Starting binder: SALIARLREIGSESAELAIAILEILAAGKLSPSQRRMLERQLESTLRRVANGKDAADADPGDFVLHF
Target: MSQADWTPPTYKHNYFLVYIPDVPNAQRSKHHDAHIKHSLPLIQNGTIKLGGALLPQTSKTTDPDVLKNVIGSWIILRAESIEKAWETIKQDPFYTSGEVWDTEKITVTPAYTGMPEVKFD

A model of the two together, with the target as the first chain:
Amino acid sequence: MSQADWTPPTYKHNYFLVYIPDVPNAQRSKHHDAHIKHSLPLIQNGTIKLGGALLPQTSKTTDPDVLKNVIGSWIILRAESIEKAWETIKQDPFYTSGEVWDTEKITVTPAYTGMPEVKFD
Amino acid sequence: SALIARLREIGSESAELAIAILEILAAGKLSPSQRRMLERQLESTLRRVANGKDAADADPGDFVLHF
């Protein structure tokens, strides 16, 4: 297939970039097990496509202690609409506890995946 | 399994997470890297259960999944 025939792919699902800062003194460790247990079926069924931790601007991911200063979460979330994306987020123990995610600062933005086959190796 | 029955008797959040991971591992539809990641998470989680420790007291570096 030549480059002249290429067009951007149309995906079958809607994806959203979810940016989630933590509250000050967030109790992430306290709620970790509930959060992961809640998330496992969502990871398995593709609702949580990718995710990770947000770090301070001074952090380097090559530092061995990088996870001691997590300041939030980022998630690529599959949902049928932005309203459904928010419904999913609001069910997470990190949201419902009131002690982890800063619910006033969450942003949810539709996102087009420009590099769908990236691996971090 | 006998391990899952023991974990149900304990009933803590860590025990419930361990059960969820064990059920996923048994289902068998994981890439080798996904399996290794969940096995590491399971090991860390089972260690807390065995020691009677709360996740609140854990070093964040001992958690495997972060998001």

The target is a YCII-related domain-containing protein from Polyporaceae, and the binder is a 67-residue minibinder. Every structure here is modelled, and every change in binding is a computed estimate that no lab has tested.

The site is mostly helical. Target residues R28 to Q44 supply a mixed surface: basic R28, K30 and K37, acidic D33, and greasy I36, L40 and I43. Beside it lie strand residues G51, G52, A53, S73 and I75, and a loop with L67, K68 and V70. In the starting model, the binder's helix 2 runs L17 along D33, I36 and K37 and I24 against L40 and Q44. Helix 3 adds Q41, hydrogen-bonded to H32, and R48, in a salt bridge with D33. The C-terminal tail brings F63 to S29 and H32, while F67, the last residue, sits among H35, I36, S39, I43, G51 and G52.

## Round 1: D59Q, P60L, F63H

Is the variant with D59Q, P60L and F63H, all in the C-terminal loop, a poorer binder of the target than the starting design, our first template?

Prediction: Yes, a much poorer binder. F63 lies against the target's S29 and H32; H63 hydrogen-bonds to H32 but loses S29. L60 adds only a marginal touch on V70, and position 59 has no firm contact before or after. Swapping a greasy ring for a more polar one may hurt here, though the three substitutions can't be separated. The template stays.

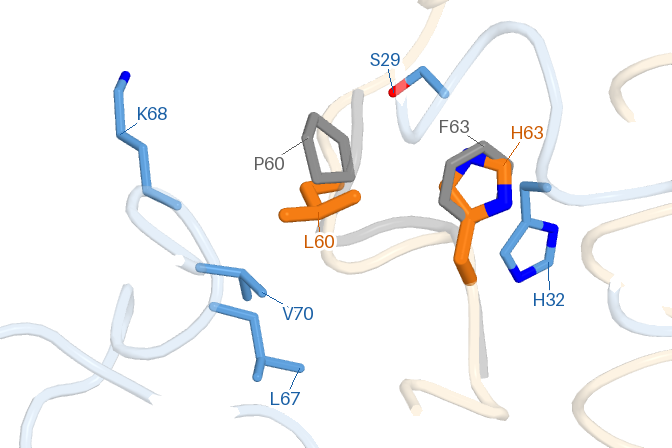
Close-up of F63H and P60L near the target's S29, H32, L67, K68 and V70, with the old side chains gray, the new ones orange and the target blue. Dashes in these pictures mark polar contacts in a single prediction; a bond that most other predictions lack is treated as absent in the text.

## Round 2: I24A, Q41E

Does the variant with I24A in helix 2 and Q41E in helix 3 outperform the template at binding?

Prediction: Yes, it outperforms, and it becomes the new template. The contacts don't make this obvious. A24 gives up I24's contact with L40 and only grazes Q44. E41 keeps the hydrogen bond to H32 but brings a negative charge near the target's acidic D33. Elsewhere, L38 now meets L40, and F67 gains I48 and a backbone hydrogen bond to S73. Those gains may outweigh the losses.

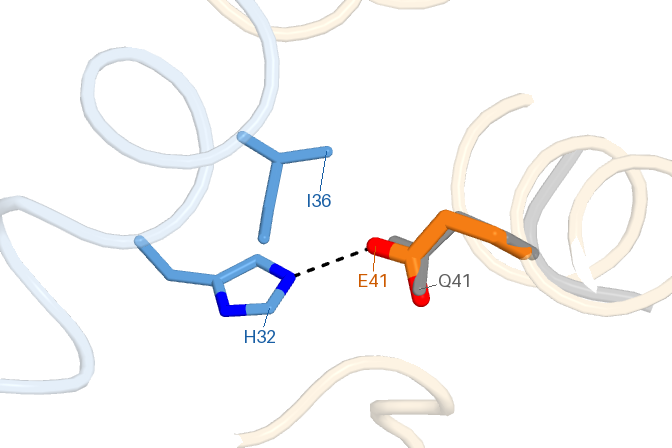
Close-up of Q41E near the target's H32 and I36.

## Round 3: G61R, F63L

Would ordering G61R plus F63L, both in the C-terminal loop, give me a better binder than I have now?

Prediction: No, a worse binder. R61 picks up new polar contacts, a salt bridge with the target's D65 and a hydrogen bond to the backbone of P64. L63 still touches H32 but no longer S29. Leucine lacks phenylalanine's flat aromatic ring, which may be part of the cost. The template stands.

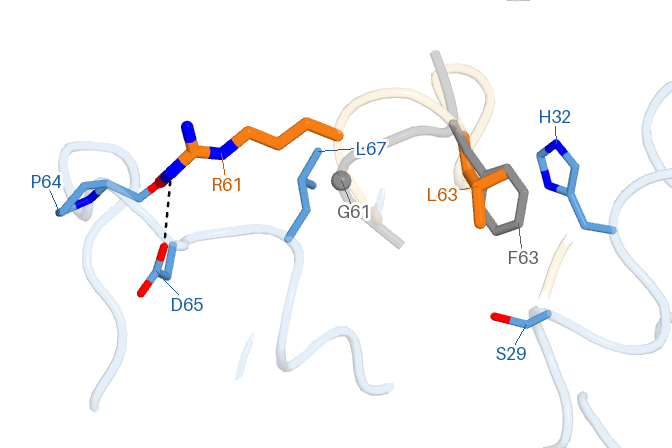
Close-up of F63L and G61R near the target's S29, H32, P64, D65 and L67.

## Round 4: E41K, F67Q

I would be grateful to learn whether the variant with E41K in helix 3 and F67Q at the C-terminus is expected to keep, gain or lose binding to the target.

Prediction: Likely to lose binding, and by a large margin. In the template, E41 hydrogen-bonds to H32, and F67 nestles among I36, I43, I48 and I75 while its backbone bonds to R28, H35 and S73. The model can't place the variant reliably, so its new contacts can't be read. Polar glutamine is probably a poor replacement for phenylalanine among those isoleucines, but E41K may contribute too. The template is kept.

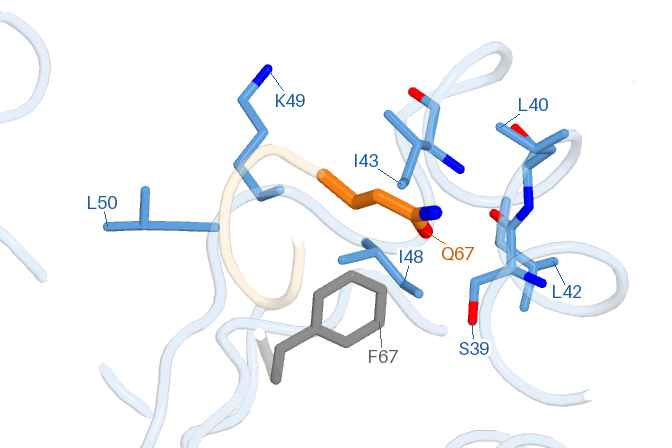
Close-up of F67Q, with the variant laid onto the earlier design's pose, near the target's S39, L40, L42, I43, I48, K49 and L50.

## Round 5: D54T, G61R

Would D54T and G61R, two loop substitutions, leave the binder binding the target any differently from the template?

Prediction: No, essentially no differently. Position 54 has no steady target contact with either residue. R61 again forms a salt bridge with the target's D65, but now sits near K68, which is also positive. That repulsion may offset some of the attraction. F67 also loses its I36 contact and its bond to S73, while I21 gains L40. With nothing won overall, the template remains.

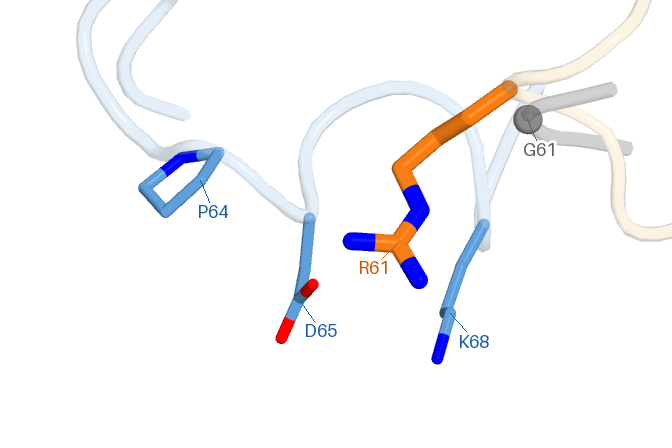
Close-up of G61R near the target's P64, D65 and K68.

## Round 6: E16D, A55P, L65W

Is the variant with E16D in helix 2 and A55P and L65W in the loop a poorer binder of the target than the template?

Prediction: Yes, a poorer binder. E16 holds a salt bridge with the target's K37, whereas D16 only brushes it; aspartate's shorter side chain may simply fall short. P55 makes slight contacts, much as A55 does. W65 keeps I36 and adds I43, yet this extra greasy contact doesn't rescue the trio. The template is unchanged.

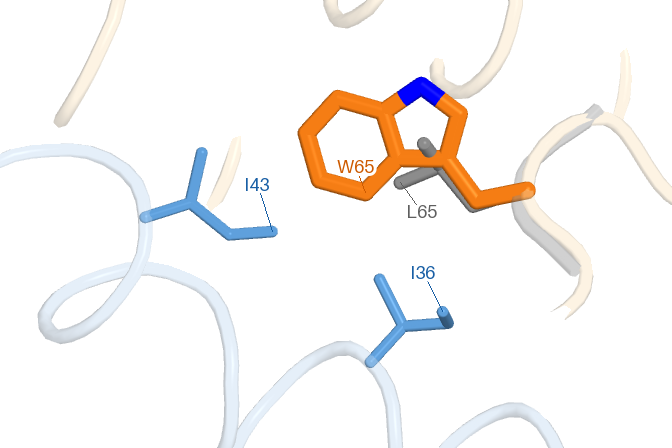
Close-up of L65W near the target's I36 and I43.

## Round 7: P32R, V64P, H66Q

Does the variant with P32R in helix 3 and V64P and H66Q in the C-terminal tail outperform the template at binding?

Prediction: Yes, it outperforms, and it takes over as the template. Neither position 32 nor 64 has a steady target contact before or after, and Q66 rests on L67 just as H66 does. The changes appear elsewhere: E13 comes up against D33, despite their like charges, and Q34 reaches I43. The contacts don't say which substitution matters.

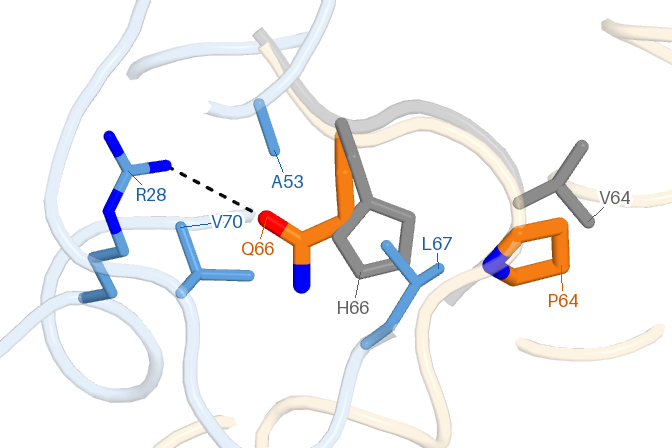
Close-up of H66Q and V64P near the target's R28, A53, L67 and V70.

## Round 8: E13A, A20S, P60E

Would ordering E13A and A20S, both in helix 2, with P60E in the loop give me a better binder than I have now?

Prediction: No, a worse binder. A13 only grazes D33, where E13 makes fuller contact. S20 touches K37 and L40 as lightly as A20 does. E60 reaches the oppositely charged R28, but L30 loses Q44 and Q34 loses I43. The new contact at R28 evidently doesn't make up the difference, and the template holds.

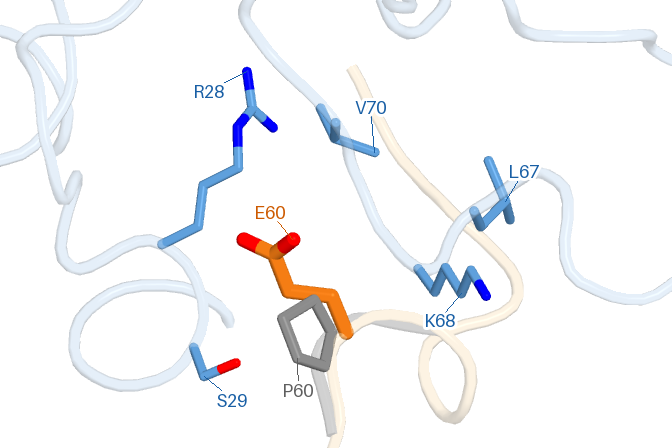
Close-up of P60E near the target's R28, S29, L67, K68 and V70.

## Round 9: E13M, F67H

I would be grateful to learn whether the variant with E13M in helix 2 and F67H at the C-terminus is expected to keep, gain or lose binding to the target.

Prediction: Likely to lose binding, and heavily. M13 keeps D33 and adds A34. F67, though, trades its many contacts, including I36, I43, I48 and I75, for A53 alone, and its backbone hydrogen bonds go too. The whole binder shifts in the model. Histidine is aromatic but more polar, which may suit this greasy pocket badly. The template stays put.

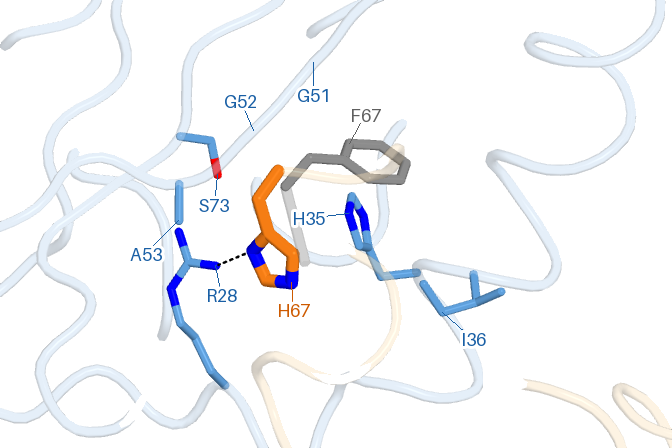
Close-up of F67H near the target's R28, H35, I36, G51, G52, A53 and S73.

## Round 10: P60A, F63Y, Q66H

Would P60A, F63Y and Q66H, all in the C-terminal tail, leave the binder binding the target any differently from the template?

Prediction: Yes, far more weakly. The contacts barely explain it. Y63 still meets S29 and H32, H66 still rests on L67, and A60 loses only a faint touch on K68. Tyrosine does add a polar hydroxyl to the ring, which may be unwelcome, but the result can't be pinned on one substitution. The template carries on.

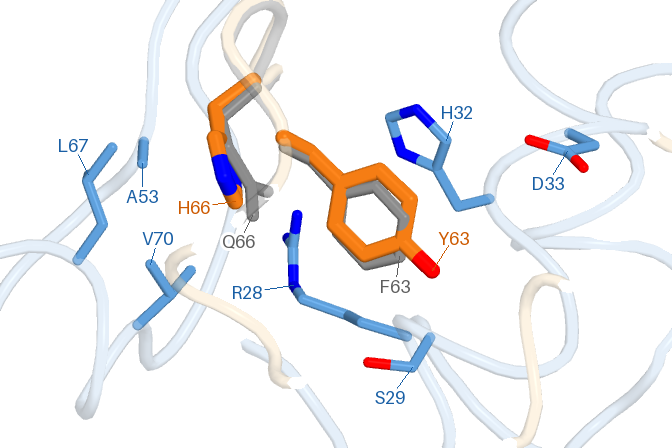
Close-up of Q66H and F63Y near the target's R28, S29, H32, D33, A53, L67 and V70.

## Round 11: A55M, A56E, D59R

Is the variant with A55M, A56E and D59R, three loop substitutions, a poorer binder of the target than the template?

Prediction: Yes, a poorer binder. M55 gains firmer contact with D33 but drops its light touch on S29. E56 stays against K30, now with an opposite charge that looks favorable on paper. R59 loses the slight contact D59 had with S29. Nothing in these contacts accounts for the loss. The template is retained.

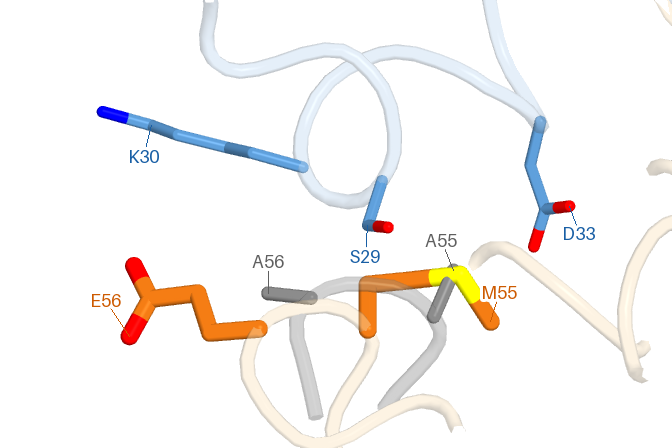
Close-up of A55M and A56E near the target's S29, K30 and D33.

## Round 12: E13H, L38H, F67V

Does the variant with E13H in helix 2, L38H in helix 3 and F67V at the C-terminus outperform the template at binding?

Prediction: No, it underperforms by a wide margin. H13 only skims D33, while H38 still meets L40. V67 keeps the backbone hydrogen bonds to R28, H35 and S73, but its side chain retains only I75 of F67's many neighbors. Valine is greasy but small, so it probably leaves space unfilled. The template is still the one to beat.

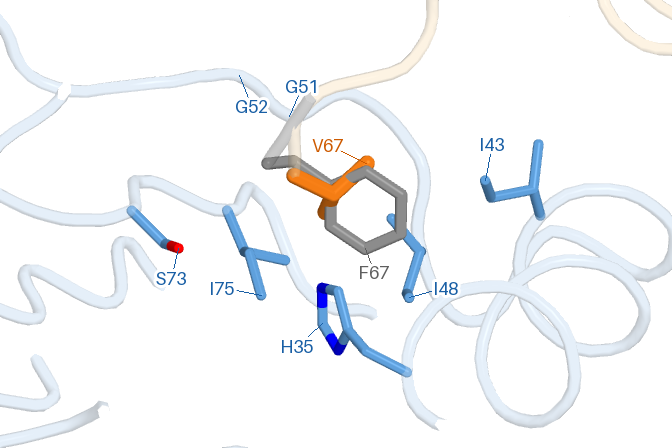
Close-up of F67V near the target's H35, I43, I48, G51, G52, S73 and I75.

## Round 13: A24I, E41Q, Q66H

Would ordering A24I in helix 2, E41Q in helix 3 and Q66H in the tail, each a return to the starting residue, give me a better binder than I have now?

Prediction: No, a much worse binder. I24 regains L40 while keeping Q44, Q41 keeps the hydrogen bond to H32, and H66 stays on L67. Locally, little seems lost. Elsewhere, E13 leaves D33 and L30 leaves Q44, which may be part of the cost. The template keeps its place.

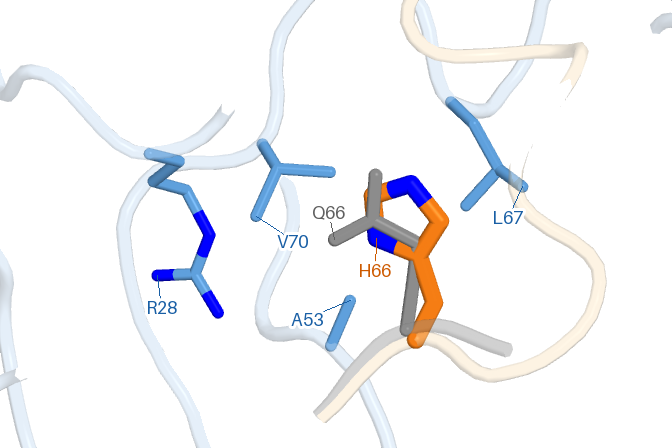
Close-up of Q66H near the target's R28, A53, L67 and V70.

## Round 14: L17I, A27I, L30V

I would be grateful to learn whether the variant with L17I and A27I in helix 2 and L30V in the loop after it is expected to keep, gain or lose binding to the target.

Prediction: Likely to lose binding. Yet all three positions keep their target contacts: I17 with D33, I36 and K37, I27 faintly with Q44, and V30 with Q44. The visible losses lie elsewhere, at A56 with K30 and F67 with I36. The shapes of the greasy side chains may matter, but the contacts don't settle it. The template stands.

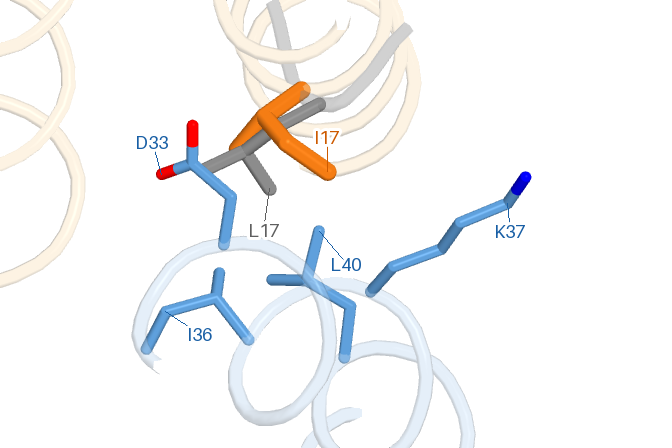
Close-up of L17I near the target's D33, I36, K37 and L40.

## Round 15: P60W, Q66I

Would P60W and Q66I, both in the C-terminal tail, leave the binder binding the target any differently from the template?

Prediction: Yes, more weakly. W60 makes firm contact with R28 and L67, where P60 has only light touches, and I66 still sits on L67. Meanwhile, F67 loses its backbone hydrogen bond to R28. The bulky tryptophan may disturb the tail, though Q66I could equally be involved. The template is not replaced.

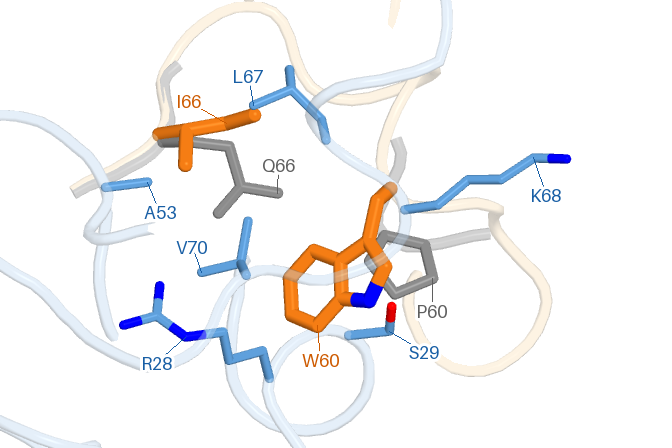
Close-up of Q66I and P60W near the target's R28, S29, A53, L67, K68 and V70.

## Round 16: E13P, P60D

Is the variant with E13P in helix 2 and P60D in the loop a poorer binder of the target than the template?

Prediction: Yes, a poorer binder. D60 meets the oppositely charged R28 and hydrogen-bonds to S29, while Q34 and M37 both engage I43. Against that, P13 only grazes D33. The added contacts don't translate into a predicted gain, and the reason isn't clear from them. The template remains.

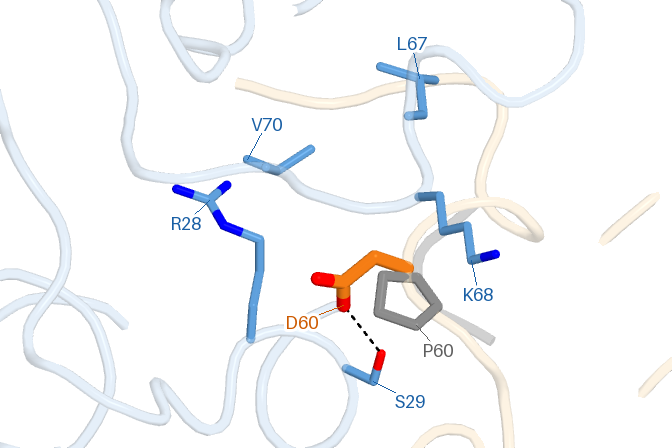
Close-up of P60D near the target's R28, S29, L67, K68 and V70.

## The final design

The best design overall is the round 7 variant, which carries I24A, P32R, Q41E, V64P and H66Q. It is predicted to bind far better than the starting design.

Final binder: SALIARLREIGSESAELAIAILEALAAGKLSRSQRRMLERELESTLRRVANGKDAADADPGDFPLQF

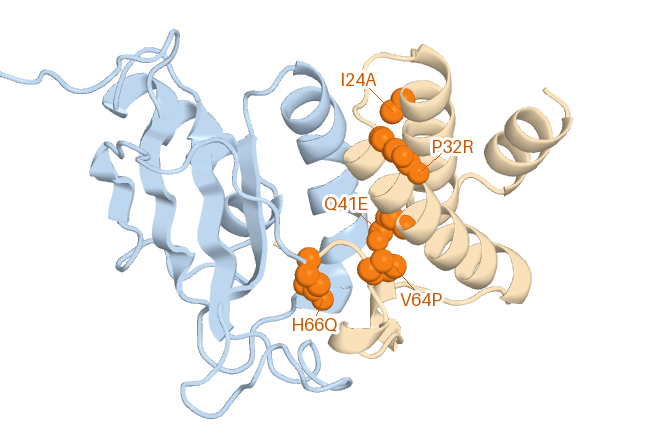
The whole final complex, with the target pale blue, the binder pale orange and the side chains that differ from the start shown as orange spheres.

## What this target wants from a binder

The predictions favor a large, greasy aromatic at the binder's C-terminus. F67 fills the pocket lined by the target's I36, I43, I48 and I75, and glutamine, histidine and valine all come with large losses, though always alongside other substitutions. Phenylalanine is also favored at position 63, beside S29 and H32. Histidine, leucine and tyrosine all fare worse there, and leucine's case is the clearest, since its partner G61R is roughly neutral in another pairing.

On the helices, keep L17 along D33, I36 and K37, and E16 near K37. Glutamate at 41 and alanine at 24 look like a good pair: they arrive with a gain, and reversing them, together with Q66H, brings a large loss. E13 is worth keeping despite its like charge near D33, as alanine, methionine, histidine and proline all appear in weaker variants. Glutamine at 66 looks sound, with histidine and isoleucine both found in losing combinations.

Finally, be wary of chasing contacts. At position 60, glutamate, tryptophan and aspartate all reach R28, yet every variant that replaces P60 is predicted to be weaker. The predictions favor protecting the tail's fit over adding new contacts around it.